The binder in this study covers a stretch of β-sheet and the side of a neighbouring helix on its target, a sporulation initiation phosphotransferase B C-terminal domain-containing protein from Aeribacillus. The surface mixes nonpolar side chains (L86, F129, F138, I168) with acidic ones (D82, E84, E127, D140, E174).

Target sequence: MADQRERWSIVDALSHSRHDWMNKLQLIKGHLSLKKYDRVKEIIDEIVVDAKQESKLCNLNMPSFAELLLTYNWKGHLLILDYEVLGEAMDCSSLDEEMFHFTTDLFQILNQNIDKKQENHITVTLELFKTENNVRFFYDFNGILTDDKTLLTFLKQYQSDAITIQQIHFDTYEFTLMVSKS

The starting design, a 73-residue minibinder: MEEIKRLYREYYPRLEISYEGGIIYAELSSNYGTAKRTVEVKPGEPEDNISTKSLLGIRRVIRELKRRKRAAQ

Predicted starting complex, target first:
């Protein structure tokens, strides 16, 4: 017999996914009624691209990391997530646990230290180099940090045998982190 | 630079990036317009810094067009 918590979570996920698809369909219907057919084609093309990226994320053998990214925006956070998966799908199973924990902690710190009066966005970009059996993760923040001390301390003190974190750029309004396999 | 450009062009086909006179030039065009950004590379910096600054330029133009897309919705 399935755990009640698991069944509840699945129903919630399906409900959120339905709301997302309904919003996309309403957008298409709106532009159709205004006879904006080129715009409709663009929206459909974007949906197809997004679906392919989602499929790629789910095919990396990183179930915990993928679930975090797929469900993050449904949970009412101040931080707004987008992700991109570039390159051919490959097995990243060795990184699942570490990337899940790092990303969870990073997002928690950001949600506690960003300005509520404007949108704060983070983009997680995966660069897949299948031939080299290598992957890099970019965390690209844009918004306003209300306090950077906790974040900078976290980044400086993060210890891992699995990953290396490099600050590419950092200021109050934007930062870019590159995370690579050690 | 060519491998990175090819990787990003999978989803950003009109991405252009170049380096001239100590400056990285990044440009991206989409249905939401054209974004251009420059990133300065200090004289004498190693090749790795140029590669890092190129990625920063790419991230900045992508971010701008994502911002415009969100504003249009």
């Amino acid at each position: 017999m399935a755990d009640q918590r698991e069944r509840w979570s699945i129903v919630d996920a399906l409900s959120h996914s339905r709301h997302d698809w309904m919003n996309k369909l309403q957008l298409i219907k709106g532009h159709l009624s205004l006879k904006k057919y080129d715009r409709v084609k663009e929206i459909i093309d974007e949906i197809v691209v997004d679906a392919k990226q989602e499929s790629k994320l789910c095919n990396l053998n990183m179930p915990s990391f993928a679930e975090l990214l797929l469900t993050y925006n449904w949970k009412g956070h101040l931080l707004i997530l987008d992700y991109e998966v570039l390159g051919e799908a490959m097995d990243c199973s060795s990184l699942d646990e570490e990337m899940f924990h790092f990303t969870t902690d990073l997002f928690q710190i950001l949600n506690q230290n960003i300005d509520k009066k404007q949108e704060n966005h983070i983009t997680v970009t995966l660069e897949l180099f299948k031939t080299e059996n290598n992957v890099r993760f970019f965390y690209d923040f844009n918004g306003i940090l209300t306090d950077d001390k906790t974040l900078l301390t976290f980044l400086k003190q993060y210890q891992s045998d699995a990953i290396t974190i490099q600050q590419i750029h950092f200021d109050t309004y934007e930062f870019t982190l590159m995370v690579s396999k050690s | 630079m060519e491998e990175i450009k090819r990787l990003y062009r999978e989803y950003y086909p009109r991405l252009e990036i170049s380096y001239e006179g100590g400056i990285i030039y990044a440009e991206l065009s989409s249905n939401y317009g054209t974004a251009k950004r420059t990133v300065e590379v200090k004289p004498g910096e190693p090749e790795d810094n140029i590669s890092t600054k190129s990625l920063l330029g790419i991230r900045r133009v992508i971010r701008e067009l994502k911002r415009r897309k969100r504003a249009a919705q």

All structures here are predictions, and each effect on binding is judged by scoring the modelled interface, with nothing measured. Every variant is built from the current lead and compared with it.

Q: K66, in the binder's second helix, forms salt bridges with target D82 and E84. What does K66P do?

A: Predicted affinity falls. P66 makes no lasting contact, and binder R59 loses its salt bridge to target D140. Proline lacks a backbone hydrogen-bond donor, so it probably disturbs the helix.

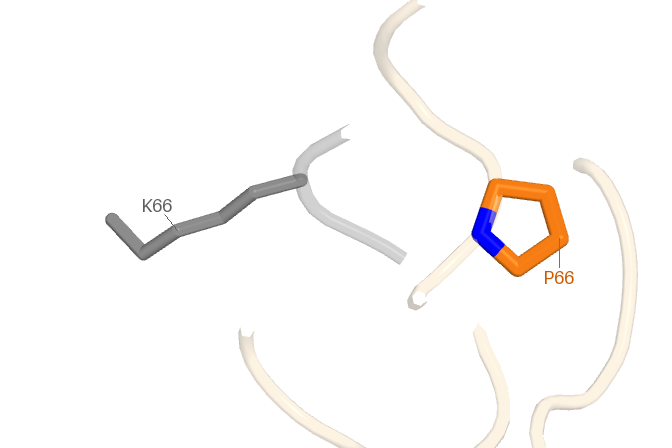
K66P, with the old binder overlaid on the new pose: old side chain gray, new one orange, and target residues, blue elsewhere, too distant to draw. Only one of the repeated predictions is pictured each time, with dashes for its possible hydrogen bonds; a bond that most other predictions lack is treated as absent in the text.

Q: Binder Y19 sits in a strand with no stable target contact, while T52, in the second helix, rests against target I168. How do Y19L and T52N fare together?

A: The variant outperforms in silico and becomes the current lead. L19 stays clear of the target, N52 still meets I168, and binder N31 gains a hydrogen bond to target E46. Neither substitution can be credited alone.

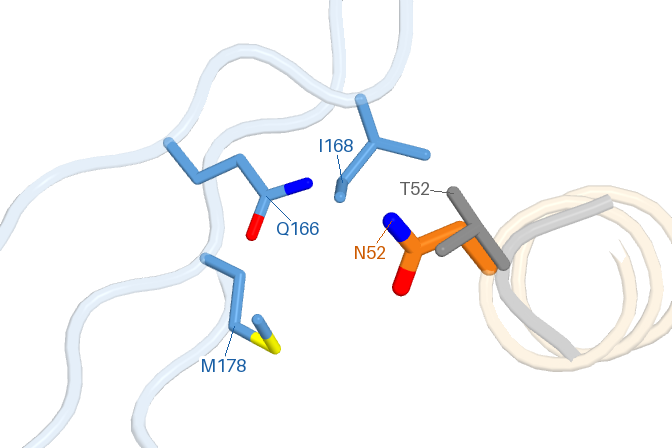
T52N beside target Q166, I168 and M178.

Q: L7, in the binder's first helix, lies against target L86, E127 and F129. What about L7I?

A: The score is level, so L7 stays. Isoleucine keeps those contacts and adds target G87, although binder E10 loses its salt bridge to target K56. Either aliphatic shape seems to fit.

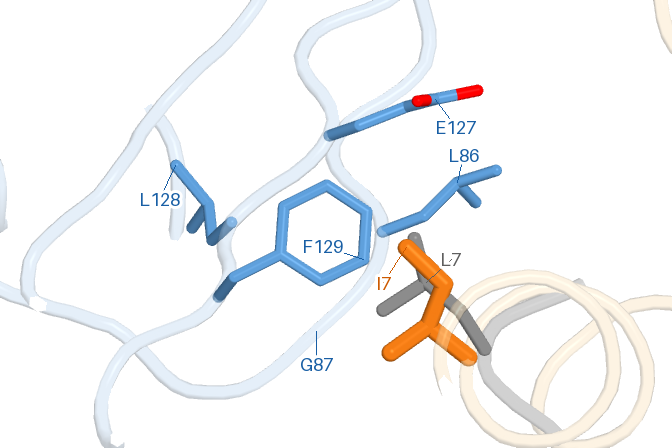
L7I among target L86, G87, E127 and F129.

Q: Binder N52 touches target I168. R59, further along the second helix, pairs with target E84 and D140 and hydrogen-bonds to T125. What follows from N52M with R59T?

A: Predicted affinity holds steady, and the lead is kept. M52 reaches target I168 and M178, while T59 sits against F138 and D140. Either the new packing offsets the lost salt bridges, or they contribute little.

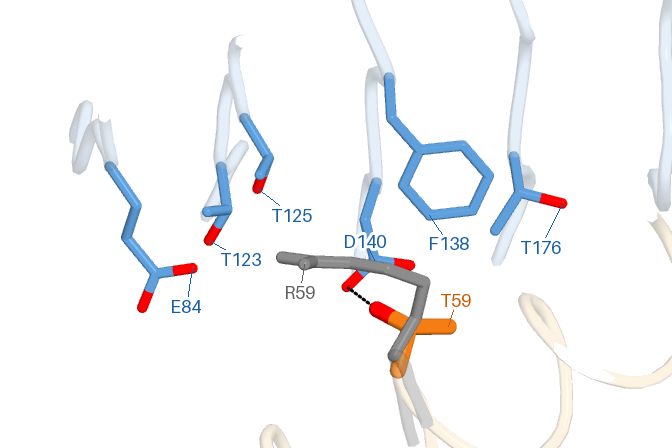
R59T near target E84, T125, F138 and D140.

Q: How does N52E alone affect the binder position that meets target I168?

A: It is inferior by the score. E52 has no persistent contact, and binder L55 comes away from target F138. A charged carboxylate probably suits the nonpolar I168 less well than a neutral side chain does.

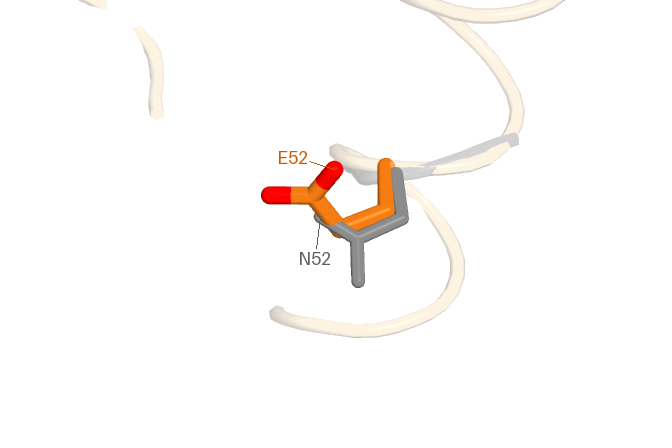
N52E, with the old binder overlaid on the new pose and no target residue near enough to draw.

Q: Binder K66 pairs with target D82 and E84. What happens with K66R?

A: No change in affinity is expected, so lysine remains. Arginine keeps the E84 salt bridge and leans on D82, a similar role for a similar charge.

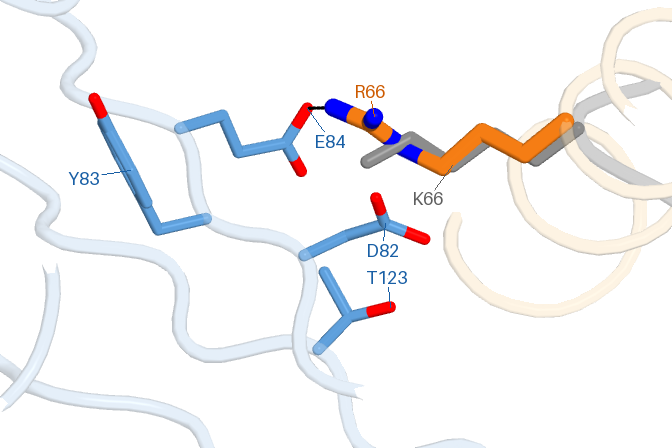
K66R with target D82, E84 and T123.

Q: Y12, in a binder loop, lies against target E84 and hydrogen-bonds to it. R63, in the second helix, touches target N142 and pairs with E174. How do Y12W and R63I perform?

A: They tie with the current lead in silico and are not adopted. W12 preserves both interactions with E84, plausibly because it too is an aromatic hydrogen-bond donor. I63 gives up the salt bridge and contacts target D140.

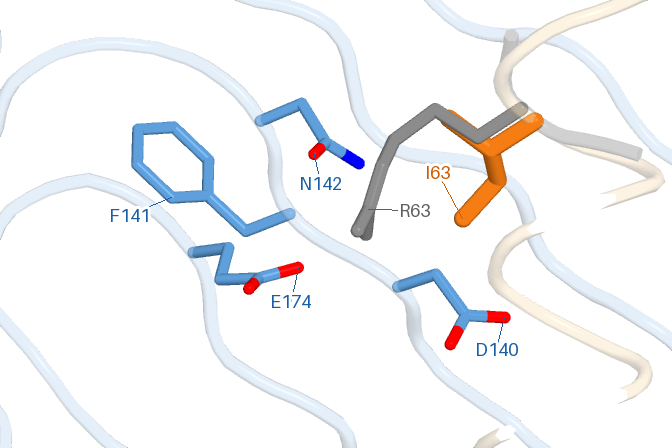
R63I near target D140, N142 and E174.

Q: E3, in the binder's first helix, touches target F129 and sits near the like-charged E132. What is the effect of E3M?

A: The score barely moves, and E3 stays. Methionine keeps the F129 contact and removes the charge, but binder E10 loses its links to target K56 and G87. Any repulsion from E132 may be mild.

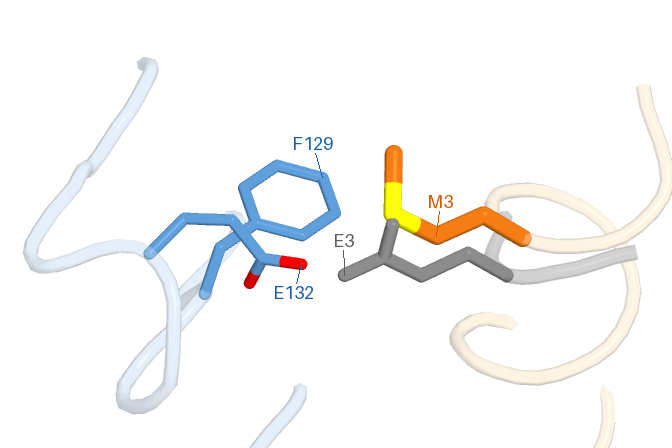
E3M beside target F129 and E132.

Q: K66E reverses the binder charge that pairs with target D82 and E84. How does it compare?

A: Predicted affinity is about the same, and the lead stands. E66 makes no regular contact, so these salt bridges appear dispensable. That points to backbone disruption as the likelier problem with proline.

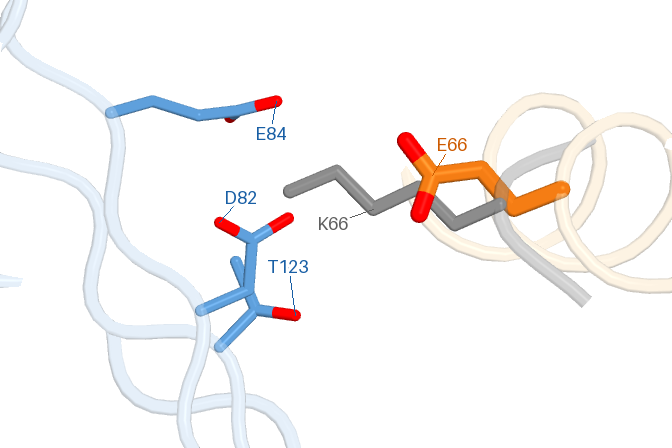
K66E near target D82, E84 and T123.

Q: Binder R59 bridges to target E84 and D140 and hydrogen-bonds to T125. What does R59L bring?

A: It is expected to enhance affinity, and the variant takes over as the current lead. L59 nestles against target F138, and binder Y8 now reaches target T125. Nonpolar packing may be worth more here than salt bridges that require stripping water from charged groups. The smaller threonine also reached F138, but only broke even alongside N52M.

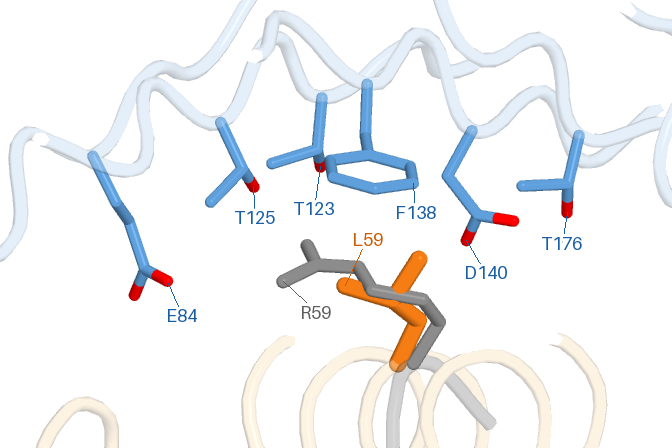
R59L among target E84, T125, F138 and D140.

Q: Binder L59 contacts target F138, and I62, a turn further along, only grazes target E84. What comes of L59R with I62K?

A: Predicted affinity falls sharply, despite new salt bridges from R59 to target D140 and from K62 to target E84. Binder Y8 leaves target T125, and binder E10 releases target K56 and G87. Undoing R59L probably explains part of the drop, and burying a second charge may add to it.

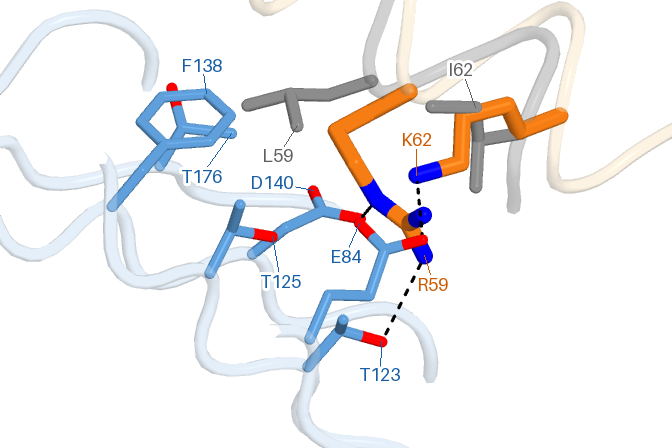
L59R and I62K facing target E84, T123, F138 and D140.

Q: Binder Y12 rests on target E84 and shares a hydrogen bond with it. Where does Y12R lead?

A: It underperforms by a wide margin in silico. The binder adopts a different pose, and R12 finds no stable partner despite its complementary charge. Since tryptophan was tolerated alongside R63I, an aromatic ring may be what holds this loop in place.

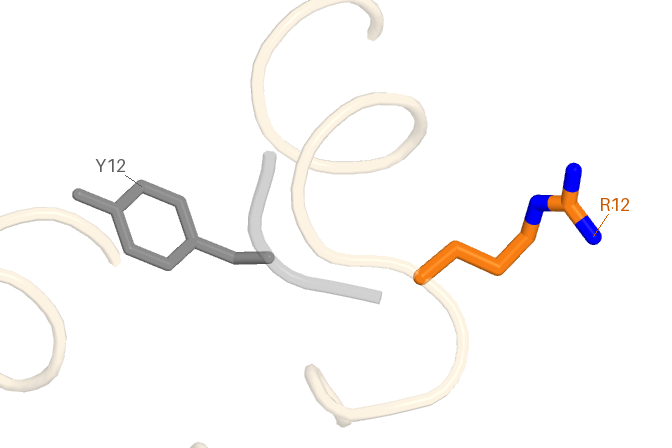
Y12R, with the old binder overlaid on the new pose and no target residue within drawing range.

Q: Binder L7 contacts target L86, E127 and F129. Its neighbour Y8 touches target L86, T125 and E127, hydrogen-bonding to E127. How do L7E and Y8F fare?

A: The pair is far inferior by the score. E7 only brushes L86, and F8, lacking a hydroxyl, keeps just the L86 contact. A charge on a largely nonpolar patch and a lost hydrogen bond are both plausible causes, and this variant cannot separate them.

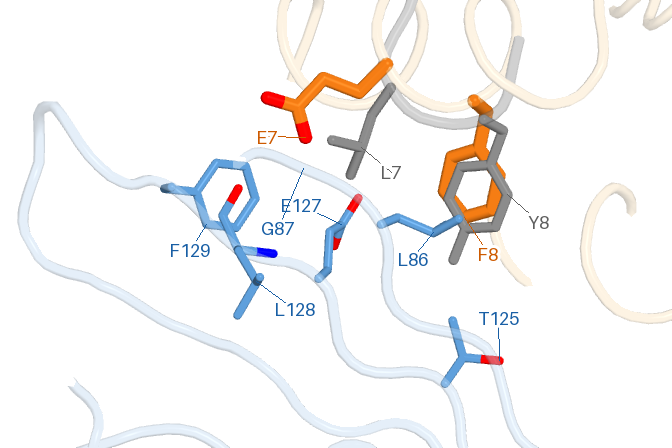
L7E and Y8F near target L86, T125, E127 and F129.

Q: E10, in the binder's first helix, pairs with target K56 and hydrogen-bonds to the G87 backbone. What does E10M change?

A: Predicted affinity is essentially unaltered, so E10 is retained. M10 holds no contact, while binder Y11 leaves target V49 and Q53 and takes up a hydrogen bond to the G87 backbone, perhaps compensating.

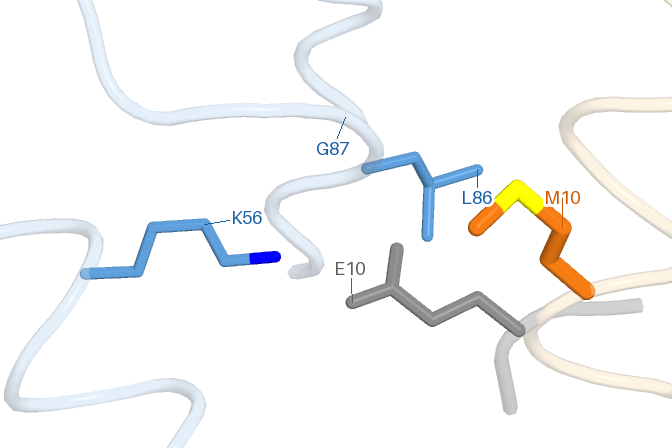
E10M near target K56, L86 and G87.

Q: L55, in the binder's second helix, lies against target F138. What is the result of L55V?

A: Predicted affinity rises, making this the current lead. V55 keeps the F138 contact. Binder S51 gains a hydrogen bond to target R136, and binder Y32 gains one to target E42, as binder N31 loses its contacts. The shorter side chain may let the helix settle closer to the sheet.

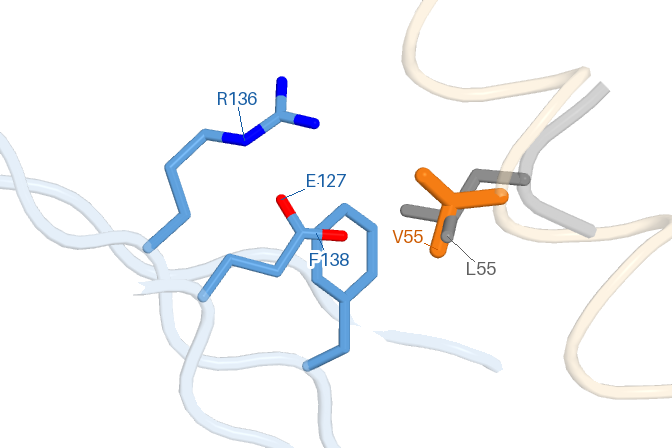
L55V beside target E127, R136 and F138.

That variant is the best overall. It carries Y19L, T52N, L55V and R59L, has a confidently predicted interface, and is far superior to the starting design by the score.

Final sequence: MEEIKRLYREYYPRLEISLEGGIIYAELSSNYGTAKRTVEVKPGEPEDNISNKSVLGILRVIRELKRRKRAAQ

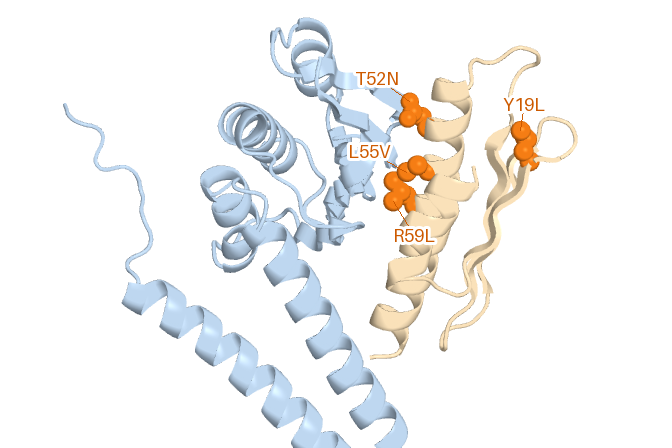
The final complex, with the target pale blue, the binder pale orange and the substituted side chains as orange spheres.

Against this target, the predictions favor two well-packed regions. In the first, the binder needs an aliphatic residue at 7 against target L86 and F129, and an aromatic hydrogen-bond donor at 12 against target E84. Binder Y8, bonded to target E127, is best kept, though it was never changed alone.

In the second, the models prefer binder V55 and L59 on target F138, with a neutral residue at 52 beside target I168. In the final model, binder N52 also hydrogen-bonds to target R136 and Q166. Binder Y11, Y32, L56 and R60 make further contacts but remain untested.

Charge appears to matter less at binder positions 3, 10 and 66, and possibly 63. The predictions argue against proline at 66, glutamate at 52, arginine at 12, and the combination of L7E with Y8F. They also disfavor placing positive charges at 59 and 62 together, even though acidic target residues lie within reach.